Nanobody substitutions against a lasso peptide biosynthesis PqqD family chaperone

The target was a lasso peptide biosynthesis PqqD family chaperone from Oscillatoriales, possibly one domain of it: MITQQSVVTIAPDRLASELEGEMVVLDLKSGAYYGLNEVGTDIWKAIEEPKSVSEVIEIVVTKYDVEKEQCKQDTIALLQELEATGLIEVKDAAMA

The starting nanobody, numbered sequentially along the chain, was: QVQLVESGGGLVQAGGSLRLSCAASGRTESIATMGWFRQAPGKEREFVAAITVATGNTYYADSVKGRFTISRDNAKNTVYLQMNSLKPEDTAVYYCAATNRISSGVRYKADYTYWGQGTQVTVSS

In silico complex, binder last:
Amino acid sequence: MITQQSVVTIAPDRLASELEGEMVVLDLKSGAYYGLNEVGTDIWKAIEEPKSVSEVIEIVVTKYDVEKEQCKQDTIALLQELEATGLIEVKDAAMA
Amino acid sequence: QVQLVESGGGLVQAGGSLRLSCAASGRTESIATMGWFRQAPGKEREFVAAITVATGNTYYADSVKGRFTISRDNAKNTVYLQMNSLKPEDTAVYYCAATNRISSGVRYKADYTYWGQGTQVTVSS
Repeated sequence: MITQQSVVTIAPDRLASELEGEMVVLDLKSGAYYGLNEVGTDIWKAIEEPKSVSEVIEIVVTKYDVEKEQCKQDTIALLQELEATGLIEVKDAAMA
Repeated sequence: QVQLVESGGGLVQAGGSLRLSCAASGRTESIATMGWFRQAPGKEREFVAAITVATGNTYYADSVKGRFTISRDNAKNTVYLQMNSLKPEDTAVYYCAATNRISSGVRYKADYTYWGQGTQVTVSS
């Protein structure tokens, strides 16, 4: 379960390339490729170094000047999709 | 390349039910979301429902919530739209759509890359 204290990082064996502000990510194990929109691209770039979910939310809120609670919900939903797809890894901050 | 084929359209009386199917073939490993849109005569194509492949999360247009259910058979790369309590206002061509785009927003036609040819649903009074 992803919480604001969770730490996210890019999964191994992923190649990413940006074209016109939108990222394309290749999963080398499956051969699948995925697109990210502008916000998703910013999040991907931010988590190239491990970051807490709260840090990711703050980056998006600051850059796009959006409502904090809506931004939190949308960011968590996107991170859940990325984790379930296998593109990111999530570690709970408990016991860290 | 992904090919999408819809089936299950037809004529049904108001209050009735219909189930649409959409089978995906080709390079389906990159599909992140599948969904349904519809277009009534003289209107813009509008979002109906979507399901994400990895999480199974579902999304619905307000006009169909509680009446329509989207589901997916992972083994067959097929999505279904169960349409209950149909109204004449549901009459439209229904299009299956798919995208490799991972996002929190799945409601816009511009987010979808692949489209089926459509299947007609007609709801009579």

Every structure here was modelled and every binding outcome is a prediction from the modelled interface, not a measurement.

The first variant put lysine in place of Asn100 and valine in place of Ile102, both in CDR3, and was predicted to stick less tightly than the starting design. Asn100 had hydrogen-bonded to the backbone of target Tyr33 and rested against Tyr33 and Tyr34, whereas lysine kept only the backbone bond to target Gly35. The shorter valine no longer reached target Thr85. Either loss could have mattered, and the starting sequence remained the working design.

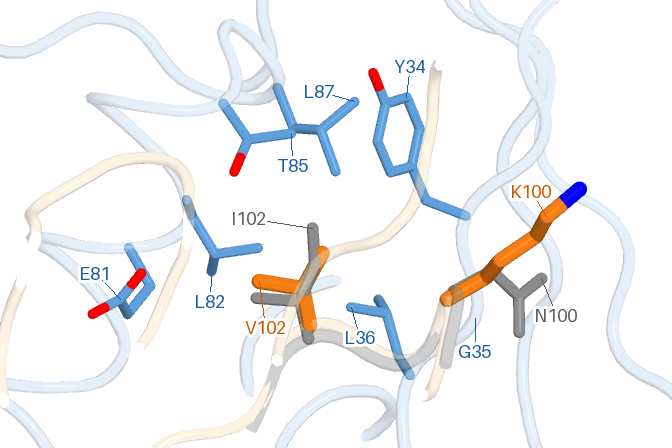
Positions 100 and 102, changed to lysine and valine, near target Tyr34, Gly35, Glu81 and Thr85, with old side chains gray, new ones orange and target residues blue. Dashes in these pictures mark polar contacts in a single prediction; the description keeps to bonds found in a majority of the models.

Glycine in place of Glu29 in CDR1, with isoleucine in place of Ala54 in CDR2, looked like a large downgrade in silico. Glycine gave up most of the glutamate's contact with target Ala32. Isoleucine met the same helix residues as alanine, target Ala84 and Thr85, so its bulk won no new partner. Crowding there or a looser CDR1 may have been responsible. Both were dropped.

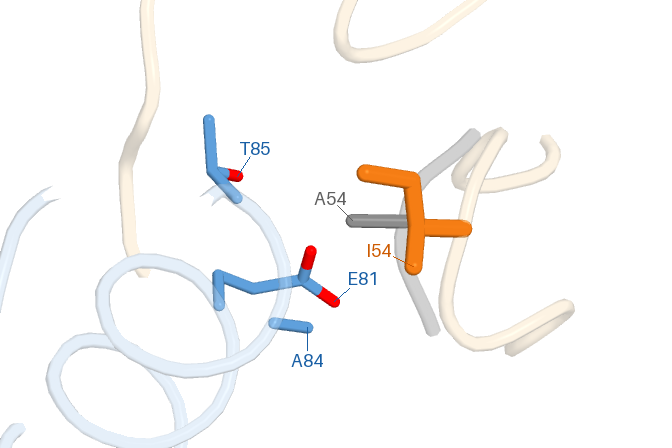
Isoleucine in place of Ala54, beside target Glu81, Ala84 and Thr85.

A variant with histidine in place of Thr55 in CDR2 and glycine in place of Ser103 in CDR3 was expected to associate less readily than the working design, and was set aside. Histidine lay against target Glu81 and Ala84 but lacked the threonine's hydrogen bond to Glu81. Position 103 was only lightly engaged before and after, though neighboring Ser104 lost its contact with target Asp74. The two effects could not be separated.

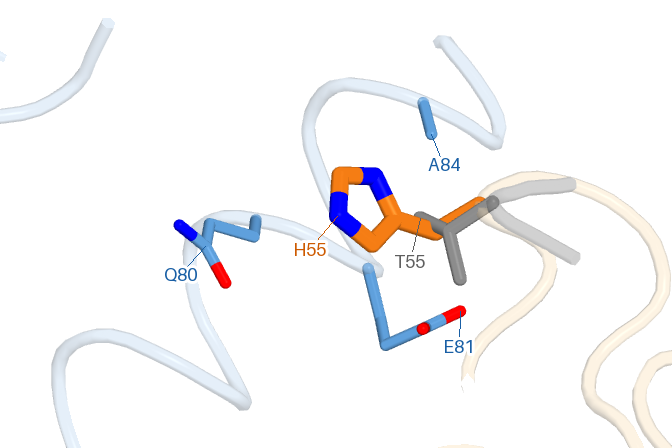
Histidine in place of Thr55, beside target Gln80, Glu81 and Ala84.

For lysine in place of Thr52, in CDR2, the predicted effect on binding was favorable. Threonine had hydrogen-bonded to target Glu81, and lysine formed a salt bridge with it while still lying against it. Pairing a positive charge with this acidic helix residue apparently outweighed the accompanying loss of the hydrogen bond from binder Thr55. Lys52 entered the working design.

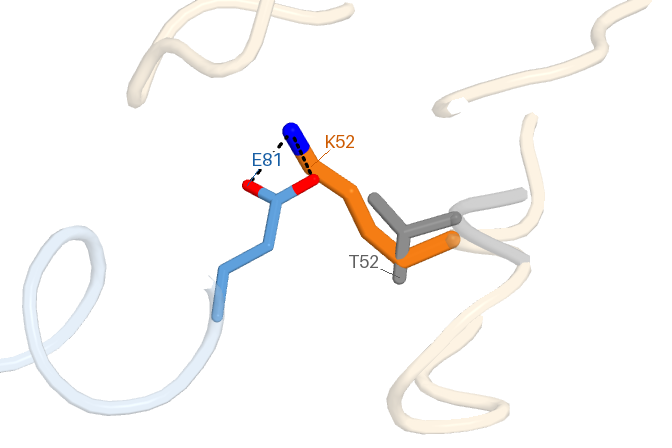
Lysine in place of Thr52, beside target Glu81.

Alanine in place of Arg27 and glycine in place of Ser30 made the modelled binder stick less tightly. These CDR1 residues had both touched target Tyr33, with Arg27 hydrogen-bonding to the backbone of target Gly31 and Ser30 to that of Tyr33. Alanine made no lasting contact and glycine only grazed the strand. Removing the polar side chains probably loosened this edge of the interface, and neither change was kept.

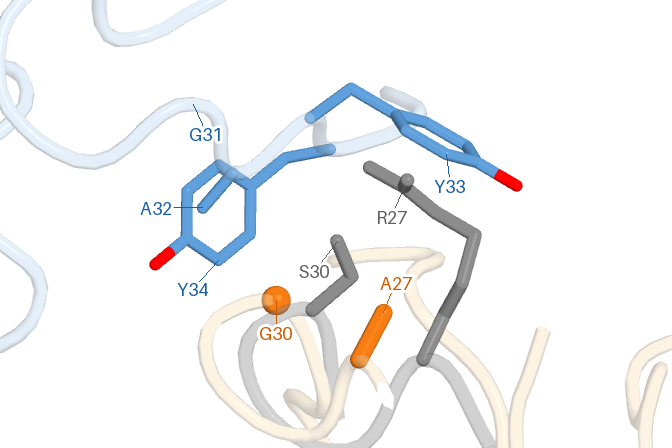
Alanine in place of Arg27 and glycine in place of Ser30, near target Gly31, Ala32, Tyr33 and Tyr34.

Lysine in place of the binder's Ala32 in CDR1, tyrosine in place of Lys52 and leucine in place of Asn100 together computed as a large downgrade. Lys32 reached target Tyr34, and Tyr52 lay against target Ala77 and Glu81, but the salt bridge was gone. Leu100 lost the backbone bond to target Gly35. The whole binder shifted, gaining contacts between CDR2 and the helix while CDR1 lost its hold on target Ala32 and Tyr33. The helix contacts seemingly could not compensate, and the working design stood.

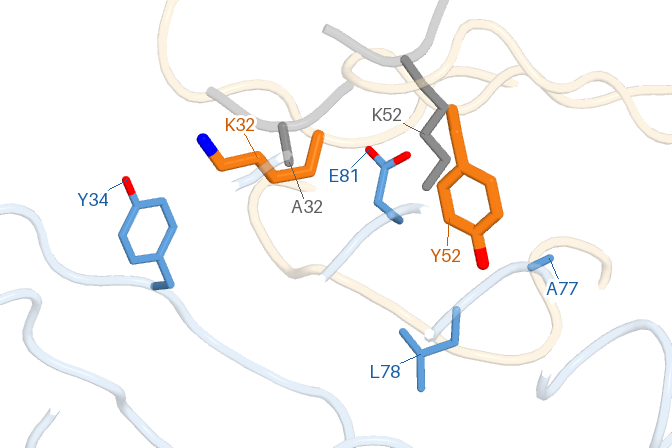
Lysine in place of binder Ala32 and tyrosine in place of Lys52, near target Tyr34, Ala77, Leu78 and Glu81.

With serine in place of Glu29, leucine in place of Ile102 and glycine in place of Ser103, the nanobody was predicted to associate more readily than the working design. Ser29 only brushed the target strand. Leu102 kept the backbone bond to target Gly35 and the contacts with Tyr34, Leu36 and Glu81, but not those with Leu82 and Thr85. Gly103 gained a backbone hydrogen bond to target Glu81, perhaps because glycine let the loop adjust. Glycine had not made that bond in the earlier histidine variant, so it seemed to depend on its surroundings. All three were carried forward, with no one of them shown to be the cause.

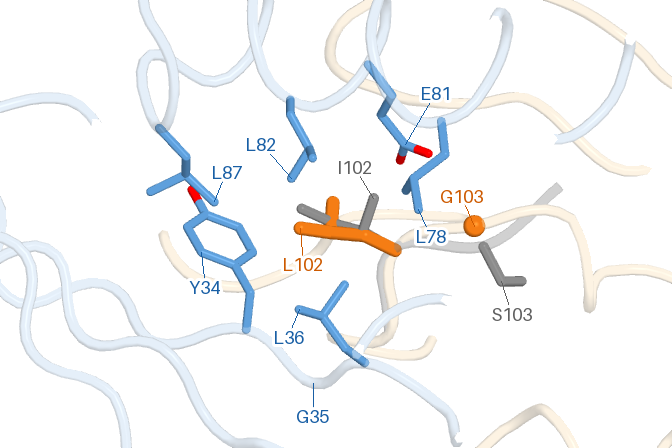
Leucine in place of Ile102 and glycine in place of Ser103, near target Tyr34, Gly35, Leu36 and Glu81.

Aspartate in place of Thr113, in CDR3, was strongly unfavorable for predicted binding and was not adopted. Neither residue held a contact with the target, yet binder Asn100 lost its hydrogen bond to target Tyr33 and binder Arg101 lost its salt bridge to target Glu22. This suggested an indirect disturbance of the loop in this particular sequence.

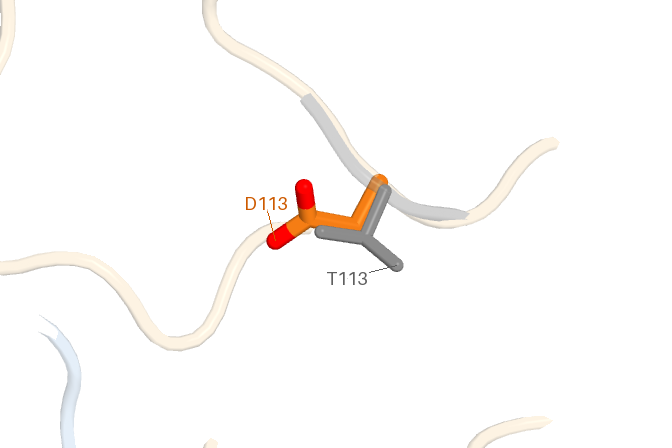
Aspartate in place of Thr113, with no target residue close enough to be drawn.

Serine in place of Thr55, aspartate in place of Ser104 and phenylalanine in place of Tyr114 were predicted to leave the binder sticking far less tightly. Serine, a methyl group smaller, lost the contact with target Glu81. In CDR3, Phe114 lost a faint contact with target Tyr33. Asp104 gained a hydrogen bond to target Asn37, but put a negative charge where serine had been close to target Asp74. Repulsion and lost packing were both plausible causes, and the variant was discarded.

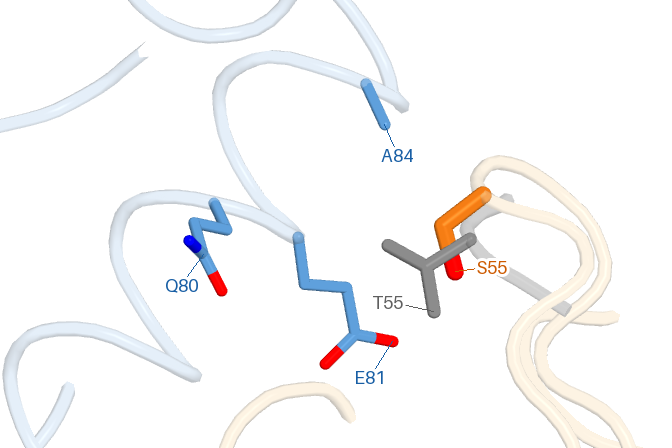
Serine in place of Thr55, near target Gln80, Glu81 and Ala84.

Checked in silico, aspartate in place of Asn100 with serine in place of Arg101 looked like a severe downgrade and was also discarded. The complex could not be modelled reliably, so the new contacts were unknown. Aspartate lacks the amide that let Asn100 donate a hydrogen bond to the backbone of target Tyr33, and serine cannot replace the salt bridge to target Glu22. The pair also made the loop more negative near an acidic surface, which may have contributed.

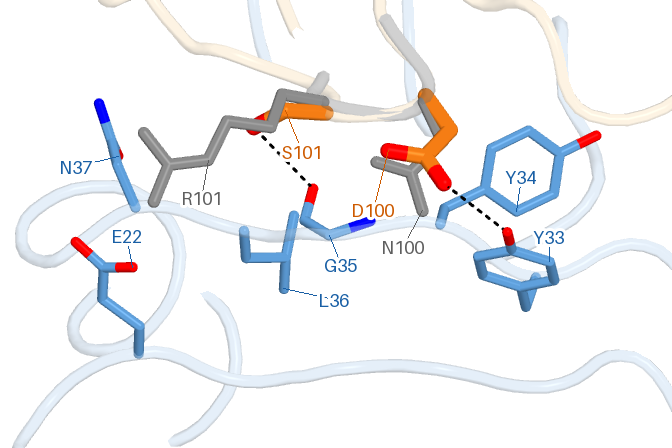
Aspartate in place of Asn100 and serine in place of Arg101, with target Glu22 and Tyr33 through Asn37.

A variant carrying glutamate in place of Ser30, leucine in place of Ala54 and tyrosine in place of Arg101 was expected to associate much less readily than the working design. Glu30 touched target Ala32 and Tyr33 but lost the serine's hydrogen bond. Leu54, like isoleucine before it, found no partners beyond target Ala84 and Thr85. Tyr101 traded the salt bridge with target Glu22 for a hydrogen bond and spread across Gly35, Leu36 and Asn37. Broader contact apparently did not make up for the other changes, and none was kept.

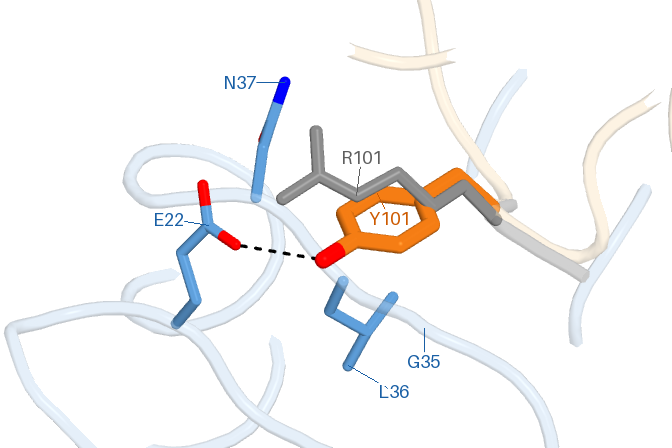
Tyrosine in place of Arg101, beside target Glu22, Gly35, Leu36 and Asn37.

For serine in place of Tyr108 and phenylalanine in place of Asp111, both in CDR3, the computed effect on binding was favorable. Neither position engaged the target before or after, but binder Ala32 gained contact with target Tyr34, and binder Asn100 with target Tyr33. The pair may have helped the loop settle against the strand, though the contacts did not show how. Both joined the working design.

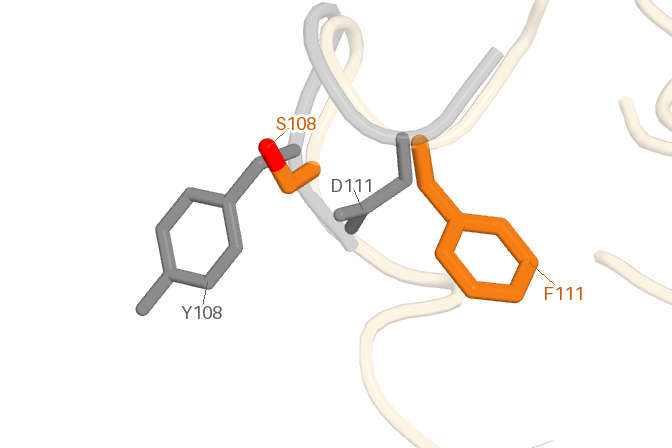
Serine in place of Tyr108 and phenylalanine in place of Asp111, with no target residue close enough to be drawn.

Tryptophan in place of Val53, in CDR2, left the modelled binder sticking about as tightly as before. Although the position sat between two interface residues, neither side chain made a lasting contact with the target, so the large ring presumably had nothing to gain. Valine stayed.

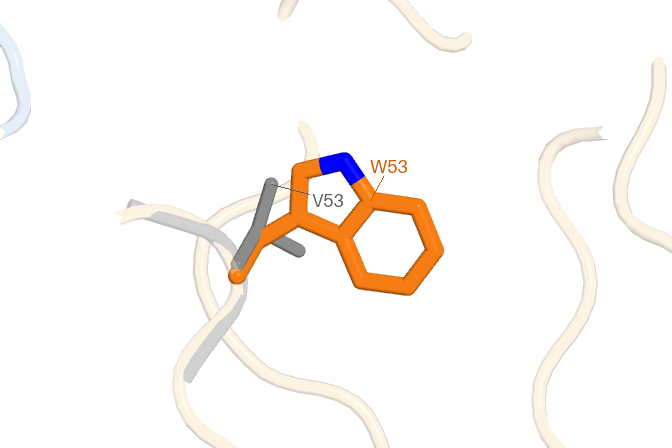
Tryptophan in place of Val53, with no target residue close enough to be drawn.

Alanine in place of the binder's Thr33 in CDR1, with aspartate in place of Thr113, looked like a wash in silico and was not kept. Alanine lost a marginal contact with target Glu81, and Asp113 stayed off the target. Binder Asn100 again lost its hydrogen bond to target Tyr33, this time without a clear cost, so that loss alone probably did not explain the earlier drop with Asp113.

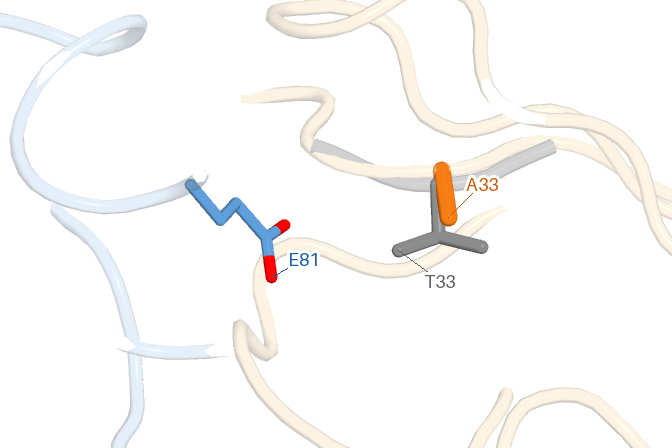
Alanine in place of binder Thr33, near target Glu81.

With alanine in place of Val106 and aspartate in place of Thr113, the nanobody was predicted to associate about as readily as the working design, which stayed unchanged. Neither CDR3 position engaged the target. Asp113 was thus tolerated in both variants carrying Ser108 and Phe111, although its partner substitutions could also have offset it.

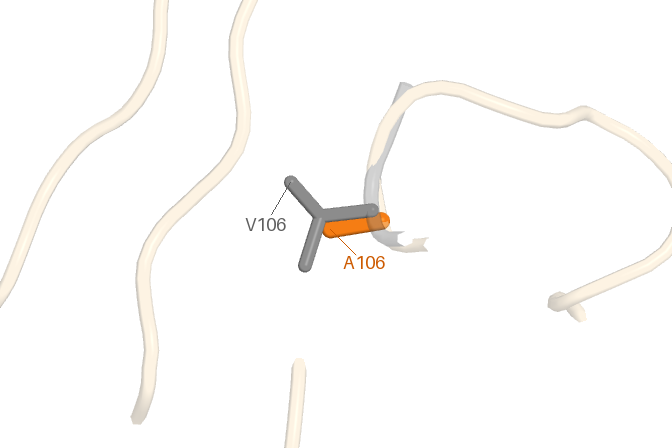
Alanine in place of Val106, with no target residue close enough to be drawn.

Isoleucine in place of Leu102, a return to the starting residue, was neutral for predicted binding. It kept all of leucine's contacts and regained target Leu82 and Thr85, without evident benefit. Either isomer seemed to suit this largely hydrophobic spot, which suggested that the earlier gain owed more to Ser29 or Gly103. Leucine was retained.

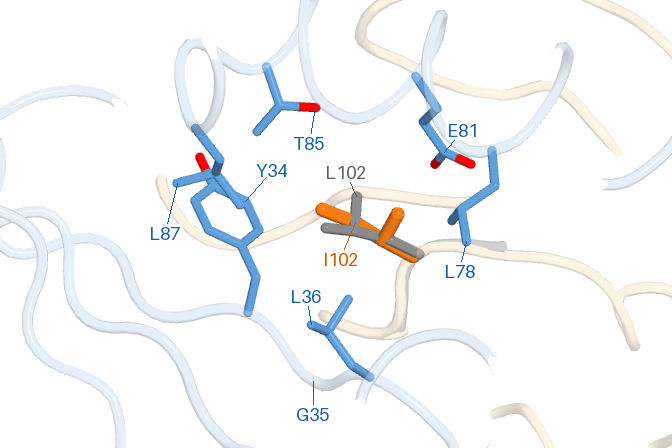
Isoleucine in place of Leu102, near target Tyr34, Gly35, Leu36, Glu81 and Thr85.

The best design overall carried Ser29, Lys52, Leu102, Gly103, Ser108 and Phe111. It had a confidently modelled interface and was predicted to bind far better than the start: QVQLVESGGGLVQAGGSLRLSCAASGRTSSIATMGWFRQAPGKEREFVAAIKVATGNTYYADSVKGRFTISRDNAKNTVYLQMNSLKPEDTAVYYCAATNRLGSGVRSKAFYTYWGQGTQVTVSS

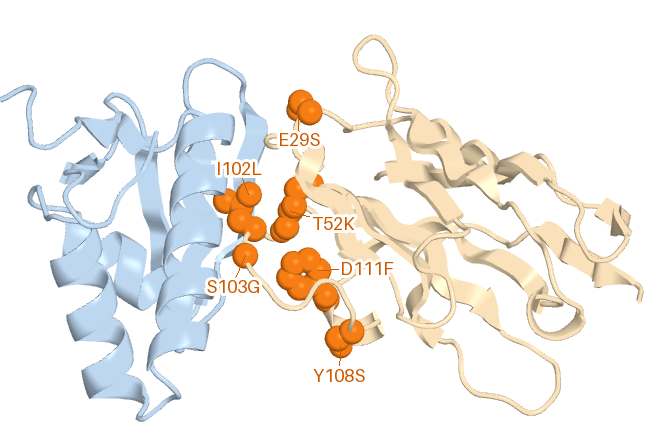
The whole final complex, with the target pale blue, the binder pale orange and side chains that differ from the start as orange spheres.

The predictions favored a binder that held both the target's Tyr33 to Leu36 strand and its helix around Glu81. On the strand, they favored the small hydrogen-bonding side chains of Ser30 and Asn100, with binder Ala32 against target Tyr34 and the backbone at 100 and 102 paired with target Gly35. Leucine or isoleucine at 102 bridged strand and helix. At target Glu81, the clearest preference was for a positive lysine at 52, accompanied by Thr55 and the backbone of Gly103.

The predictions disfavored variants that replaced Ser30, Lys52, Thr55, Asn100 or Arg101, put a bulky residue at 54 against target Ala84 and Thr85, or placed an acid at 104 near target Asp74. These warnings all came from combined substitutions, so each is tentative. Additional contacts did not by themselves improve predicted binding, while CDR3 positions away from the target could move it in either direction.